Student: How does a small helical protein grip a surface that mixes greasy side chains, exposed backbone and charged groups that water already serves well? That is the problem at this site on molybdopterin oxidoreductase from Terrisporobacter.

The target sequence: MKKIFTCIICPNGCEVEVELKNNIIDNIEGATCKKGKEYVIQEISNPQRNIATSVKVLNGDLDIVSVRLNKSISKSMIFDVMKEIKTLEVKAPVKIGDIIKSNILNLDVDVIATKNIDSI

The starting minibinder, 73 residues long: MKKLTEEQLLEILMEQIREFPEVFYDEDFSEEYLKEFVENVYEIFGDEVDFDYLLKKALKYFEKVLKEFRKRQ

A model of the two together, with the target as the first chain:
Amino acid sequence: MKKIFTCIICPNGCEVEVELKNNIIDNIEGATCKKGKEYVIQEISNPQRNIATSVKVLNGDLDIVSVRLNKSISKSMIFDVMKEIKTLEVKAPVKIGDIIKSNILNLDVDVIATKNIDSI
Amino acid sequence: MKKLTEEQLLEILMEQIREFPEVFYDEDFSEEYLKEFVENVYEIFGDEVDFDYLLKKALKYFEKVLKEFRKRQ
Repeated sequence: MKKIFTCIICPNGCEVEVELKNNIIDNIEGATCKKGKEYVIQEISNPQRNIATSVKVLNGDLDIVSVRLNKSISKSMIFDVMKEIKTLEVKAPVKIGDIIKSNILNLDVDVIATKNIDSI
Repeated sequence: MKKLTEEQLLEILMEQIREFPEVFYDEDFSEEYLKEFVENVYEIFGDEVDFDYLLKKALKYFEKVLKEFRKRQ
């Protein structure tokens, strides 16, 4: 099975062709640099993504605050992390950058607020 | 506690989609992600929020964002 990726590491935008056998990388062609090859390998084996979601706010002028992760995590962990975030509550006031949950699921990643919410 | 209108909730959802478009590059992933995001909003507000309406609006907005991203490619 062959897949074509466009490398986003540099302005060249190289098209990288990857051949897979039994979900294992058999061949990589078209990468002009080491970082482009590493990018494609990571996207196939362990893609990384960030999260944006919401946390319930107690005693705030709004009932909800937007949050994100301070680092990307494995795509395979996204829904586990989202489910953990659903259990969180924070008391107003909330300031941008406040750590709502540190080291979520032992991933060395923090959930941080992206909006200010004033207390009632 | 101040309650948000459905329009205010949609604005929050749209802001999140706009702020982190990389989550939505992967079509296989983005629809499931949006469903979980909207379900999280529903769990916070319960029956006060029309879940189907929010999800429908989020999907329509996501299509707009994806079209704009693809035009830039």

Tutor: Each round makes replacements in the best design so far, the baseline, and is judged against it. All structures and changes in binding here are predicted, not measured.

Student: Is E15H/F20L expected to be affinity-enhancing or affinity-reducing?

Tutor: Expected to be neither, so the baseline stays. In the binder's first helix, His15 gives up glutamate's salt bridge to target Lys115. In the following loop, Leu20 meets target Asn50, Ile51 and Ala52, where phenylalanine meets Ala52 and Arg68. The effects may be small or may cancel.

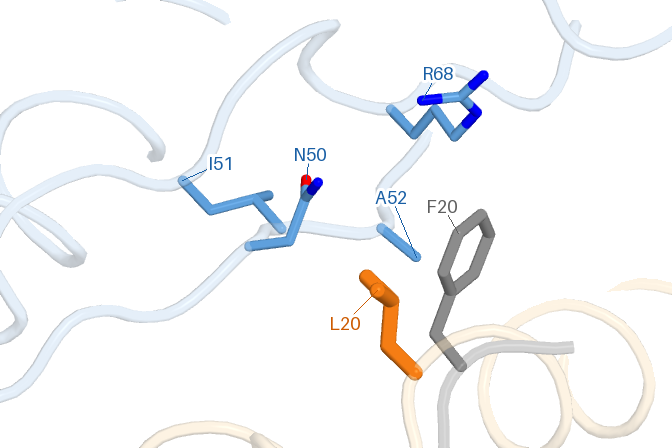
F20L beside target Asn50, Ile51, Ala52 and Arg68, with the old side chain gray, the new one orange and target residues blue. Only one of the repeated predictions is pictured each time, with dashes for its possible hydrogen bonds; the description keeps to bonds found in a majority of the models.

Student: Is binding to the target enhanced by M1D/E32R/E36R?

Tutor: No, it is predicted to be diminished. In the baseline, Met1 touches target Asp63, while Glu32 and Glu36 in the third helix lie against target Phe79. Glu36 also reaches target Met82 and pairs with Lys86. Arginine might repel that lysine, but the variant cannot be placed reliably, so its contacts are unknown.

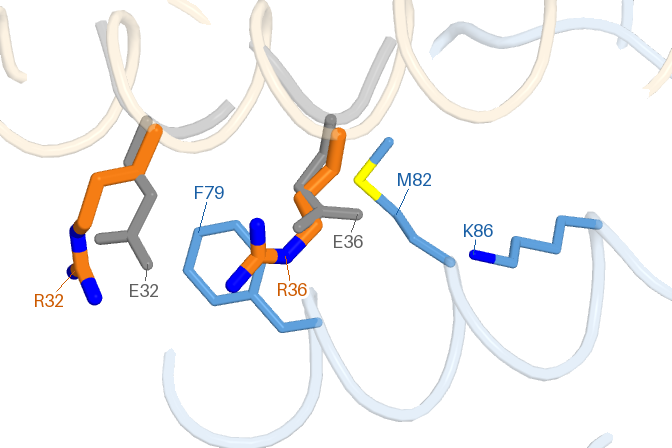
E32R/E36R with target Phe79, Met82 and Lys86.

Student: With L4M/E36K, does the binder become less sticky toward the target?

Tutor: No, it is modelled as equally sticky. Lys36 loses the salt bridge to target Lys86 but still lies against Phe79 and Met82, while Met4 keeps target Leu62 and trades Ile64 for Asp63. Positive charge at position 36 thus seems tolerable, and repulsion alone is a doubtful explanation for the previous round.

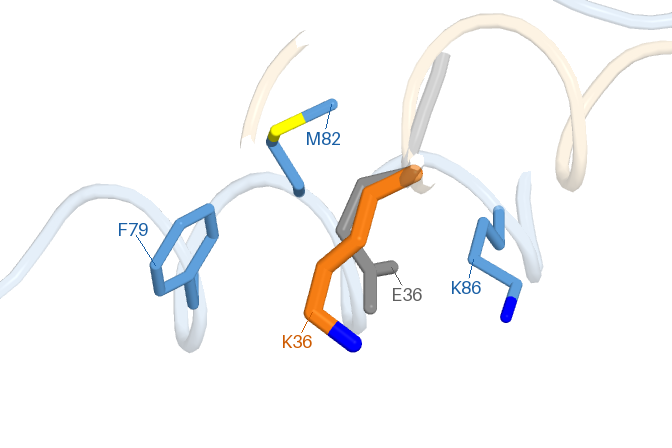
E36K with target Phe79, Met82 and Lys86.

Student: Is E36Y/I44V expected to enhance or reduce affinity?

Tutor: Expected to reduce it. The variant has no dependable bound structure. Tyrosine cannot reproduce glutamate's salt bridge, and valine shortens a third-helix side chain that rests on target Lys56 and Ile64, so either could be responsible.

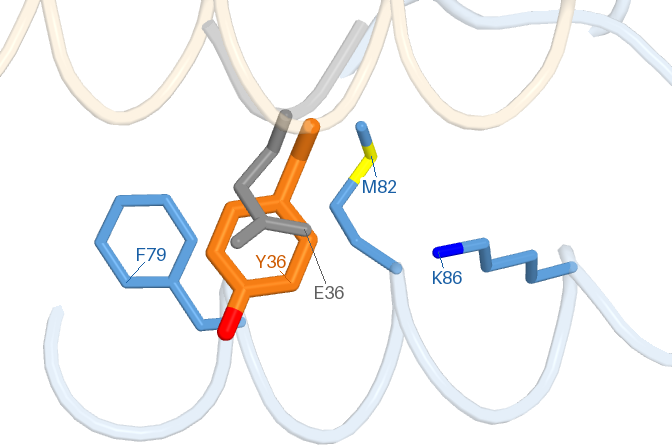
E36Y with target Phe79, Met82 and Lys86.

Student: Is binding enhanced by K3R/I12L?

Tutor: No, it is essentially unaltered in the prediction. Arg3, near the binder's beginning, loses a faint contact with target Asp63. Leu12 in the first helix only grazes target Ile64, as isoleucine does, so there is probably little at stake.

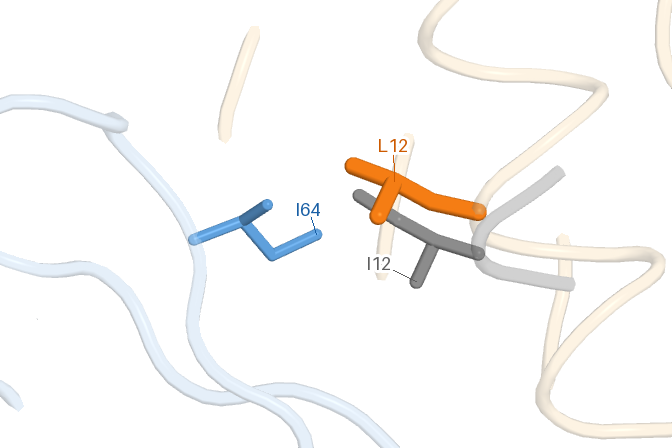
I12L beside target Ile64.

Student: Does M1N/V23L make the binder less sticky?

Tutor: No, it is predicted to be equally sticky. Asn1 merely brushes target Asp63 and Ile120, where methionine rests against Asp63. Position 23, in the second helix, skims target Asn50 with either side chain. The starting design remains the baseline.

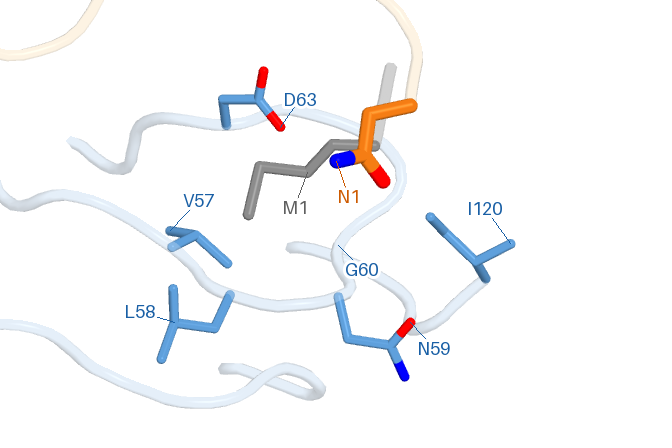
M1N near target Gly60, Asp63 and Ile120.

Student: Is K2R/F37M expected to be affinity-enhancing or affinity-reducing?

Tutor: Expected to be strongly enhancing, and both replacements enter the baseline. Their own contacts do not explain it: Arg2 leaves target Asp61 and only grazes Asp63, while Met37 in the third helix touches target Ala52 and Thr53 more lightly than phenylalanine. However, binder Gln16, Phe20 and Tyr33 gain contacts with target Thr53, Ile51 and Phe79, respectively. Perhaps exchanging a rigid ring for a flexible chain lets the neighbours settle, though neither replacement is tested alone.

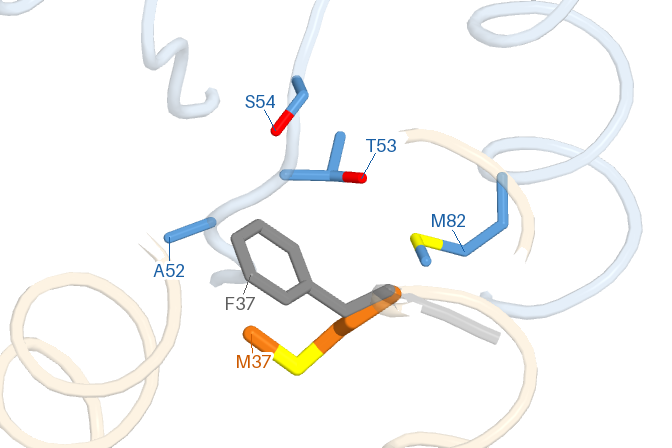
F37M with target Ala52, Thr53, Ser54 and Met82.

Student: Is binding enhanced by V23A/E36L/N40Y?

Tutor: No, predicted binding is diminished. Leu36 keeps target Phe79 but loses the salt bridges to Lys83 and Lys86. A helical turn along, Tyr40 gives up asparagine's hydrogen bond to target Thr53 and bonds to the Lys86 backbone instead. Ala23 gains a backbone hydrogen bond to target Arg49, but the new bonds apparently fail to repay the losses.

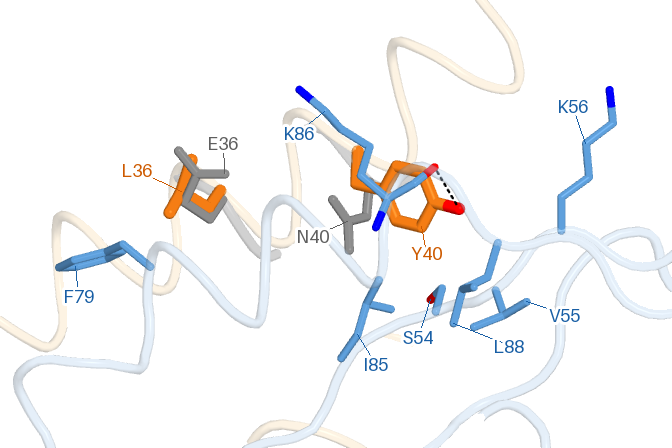
E36L/N40Y with target Ser54, Phe79 and Lys86.

Student: With F20V/E22D, does the binder become less sticky?

Tutor: No, it is computed to be equally sticky, and neither is kept. Val20 retains target Asn50, Ile51 and Ala52 and loses Arg68, suggesting that the ring's reach is dispensable. Asp22 stays against target Arg49, without the backbone hydrogen bond that Glu22 makes.

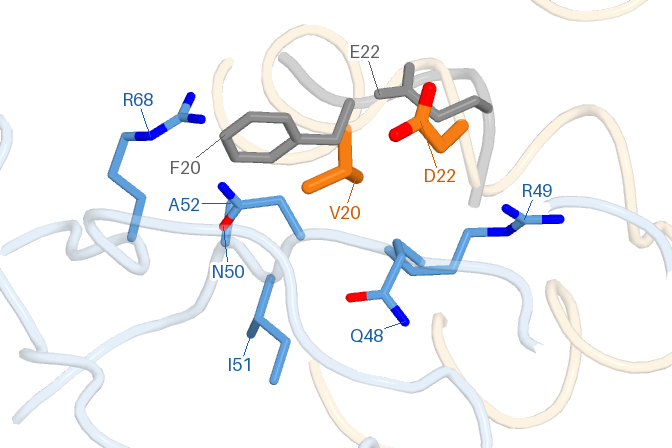
F20V/E22D with target Arg49, Asn50, Ile51, Ala52 and Arg68.

Student: Is F20V/E32I/Y33L expected to raise or lower affinity?

Tutor: Expected to raise it, and this becomes the baseline. Val20 sits against target Ile51 and Ala52, and Ile32 loses steady contact with target Phe79. Leu33 keeps target Ile51 and Met82 but gives up Ile78, Phe79 and tyrosine's hydrogen bond to the Ala52 backbone. Elsewhere, binder Ile12, Gln16 and Asp26 gain contacts with target Ile64, Ser66 and Arg49, respectively. Smaller nonpolar side chains may seat the whole binder better, but the credit belongs to the set.

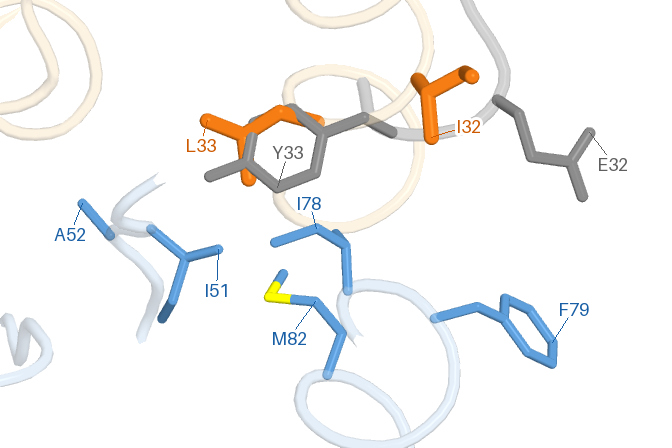
E32I/Y33L with target Ile51, Ala52, Ile78, Phe79 and Met82.

Student: Is binding enhanced by Y25V/D26Q/F29L?

Tutor: No, it is predicted to be greatly diminished. Val25 in the second helix loses tyrosine's contact with target Ile8. In the adjoining loop, Gln26 exchanges aspartate's salt bridges to target Arg49 and Lys75 for hydrogen bonds to target Tyr39 and Arg49. Leu29 shifts from target Arg49 and Ile78 to Lys75 and Phe79. Removing an acid between positive groups is plausibly costly, though the lost rings may matter too.

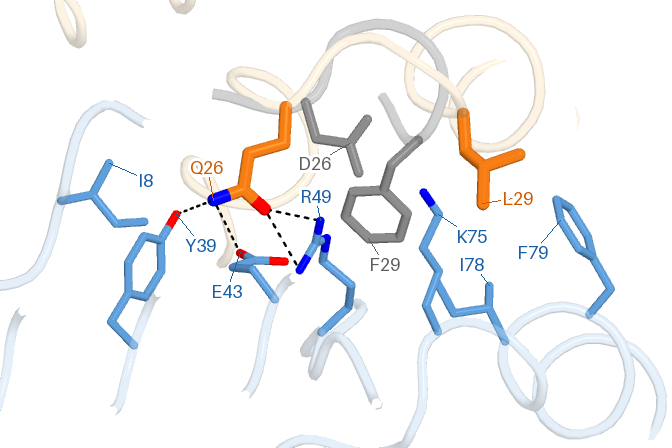
D26Q/F29L with target Tyr39, Arg49, Lys75, Ile78 and Phe79.

Student: With M1Q/F29Y, does the binder become less sticky?

Tutor: No, it is predicted to become stickier, and both are carried forward. Tyr29 in the third helix keeps the ring against target Arg49 and Ile78, adds Lys75, and hydrogen bonds to the Asn50 backbone. Binder Glu22 gains a bond to that backbone too. Gln1 only brushes target Gly60, Asp63 and Ile120, where methionine now has no steady partner, so the hydroxyl is the likelier, though unproven, contributor.

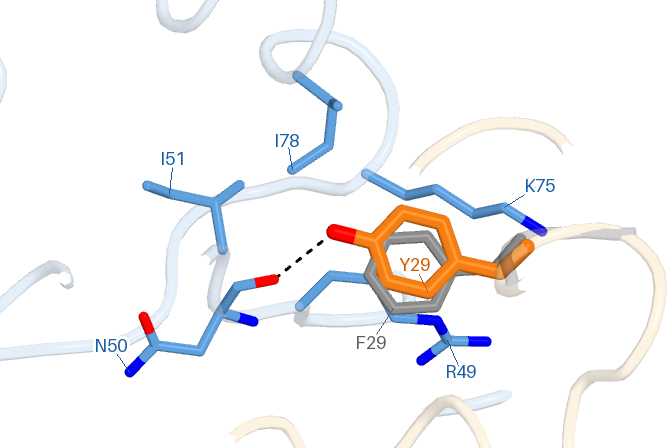
F29Y with target Arg49, Asn50, Lys75 and Ile78.

Student: Is I12D/E19Q expected to be affinity-enhancing or affinity-reducing?

Tutor: Expected to be neither. Asp12 swaps nonpolar contact with target Ile64 for a salt bridge to Lys115, possibly an even trade, since pairing charges means stripping away some water. Gln19 stays at the fringe, near target Arg68 and Thr114.

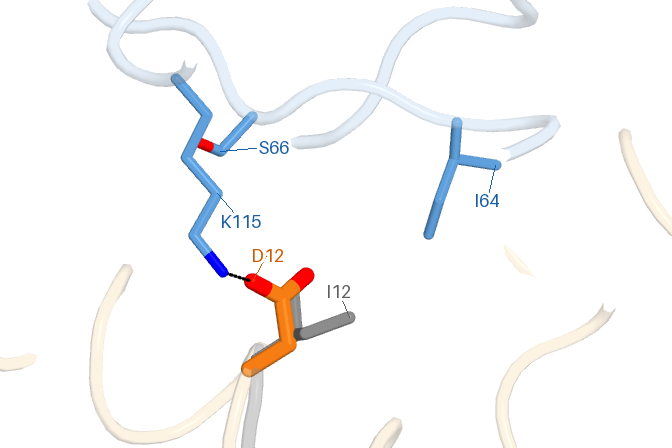
I12D with target Ile64, Ser66 and Lys115.

Student: Is binding enhanced by E22D/K35Y?

Tutor: No, modelled binding is essentially unaltered, and the baseline stands. The shorter Asp22 preserves both the contact with target Arg49 and the bond to the Asn50 backbone. Binder position 35 has no lasting contact with the target as lysine or tyrosine.

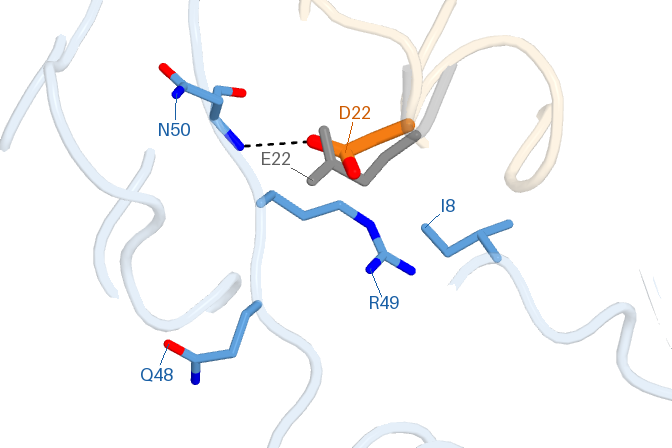
E22D with target Arg49 and Asn50.

Student: Does Y29F/I32E/V41I make the binder less sticky?

Tutor: Yes, less sticky in the prediction. Phe29 keeps its neighbours and adds target Phe79, but both it and binder Glu22 lose their bonds to the target's Asn50 backbone. Position 32 touches target Phe79 either way, and Ile41 only skims target Ser54 and Ile64. That points toward the missing hydroxyl without isolating it.

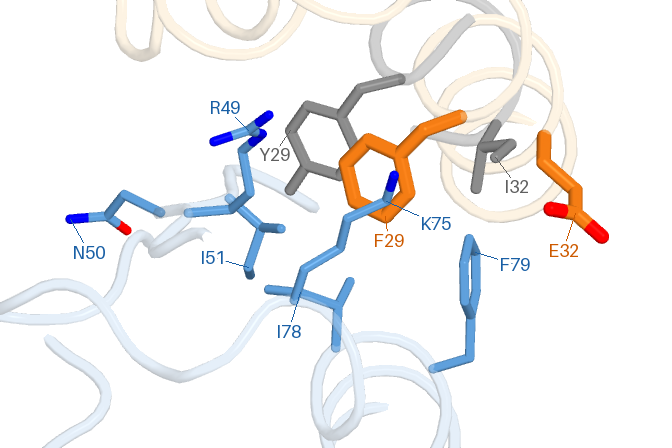
Y29F/I32E with target Arg49, Asn50, Lys75, Ile78 and Phe79.

Student: Is Y25L/Y29F expected to enhance or reduce affinity?

Tutor: Expected to reduce it. The same bonds to target Asn50 disappear, Phe29 loses target Lys75, and Leu25 scarcely reaches target Ile8. A repeated setback with different companions strengthens the case for Tyr29, although Leu25 may share the blame.

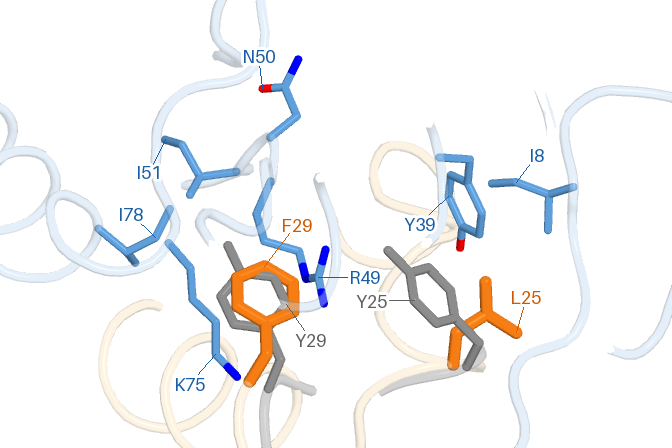
Y25L/Y29F with target Ile8, Arg49, Asn50, Lys75 and Ile78.

Student: Is binding enhanced by E15D/Y25W/I44R?

Tutor: No, it is computed to be diminished. Asp15 loses the salt bridge to target Lys115, while Trp25 keeps target Ile8. Arg44 retains target Lys56 and bonds to the backbone of Lys86 and Leu88, but abandons Ser54, Val55 and Ile64. Since the Lys115 bridge disappears without evident cost in the first round, I suspect the loss of isoleucine's fit.

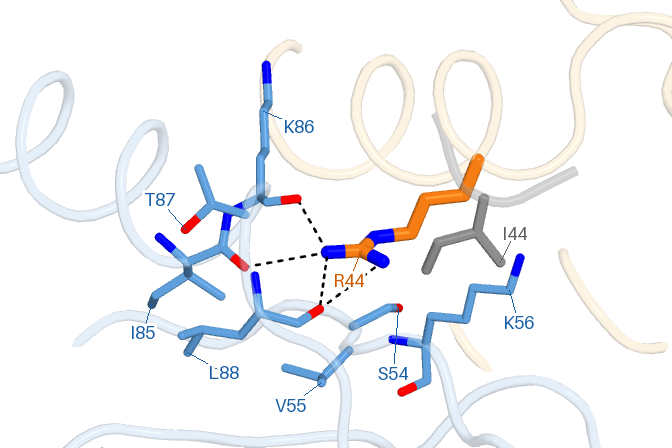
I44R with target Ser54, Val55, Lys56, Lys86 and Leu88.

Student: Which design comes out best overall?

Tutor: The one carrying M1Q/K2R/F20V/F29Y/E32I/Y33L/F37M. It is predicted to bind far better than the start, and its interface is modelled with confidence.

Its sequence: QRKLTEEQLLEILMEQIREVPEVFYDEDYSEILLKEMVENVYEIFGDEVDFDYLLKKALKYFEKVLKEFRKRQ

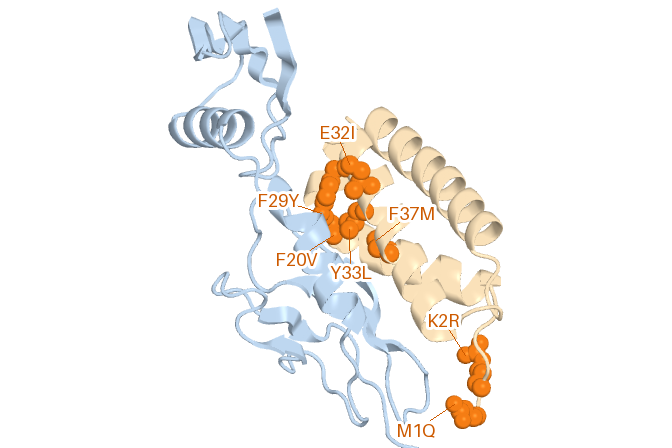
The whole final complex, with the target pale blue, the binder pale orange and side chains that differ from the start as orange spheres.

Student: So what does this target want from a binder?

Tutor: The predictions favor moderately sized nonpolar side chains at the centre: binder Val20, Leu33 and Met37 over target Ile51, Ala52, Thr53 and Met82. Each replaces an aromatic ring, though always alongside other replacements. Beside that patch they favor tyrosine at binder position 29, which can lie against target Arg49, Lys75 and Ile78 while bonding to the Asn50 backbone. They also favor an acid at 26 between target Arg49 and Lys75, and a ring at 25 against target Ile8. Either acid serves at 22.

Along the target's strands, the favored design has binder Gln16 and Asn40 hydrogen bonding to target Thr53 and Ser54, with binder Ile44 and Phe45 covering target Ile64. Binder Glu36 lies across target Phe79 and Met82 and pairs with Lys86, although lysine is tolerated in its place.

The predictions disfavor combinations that neutralize Asp26, remove the Tyr29 hydroxyl, shrink or charge Ile44, or put a ring in place of Asn40. They give little reason to work on binder positions 3, 23 and 35, which hardly meet the target.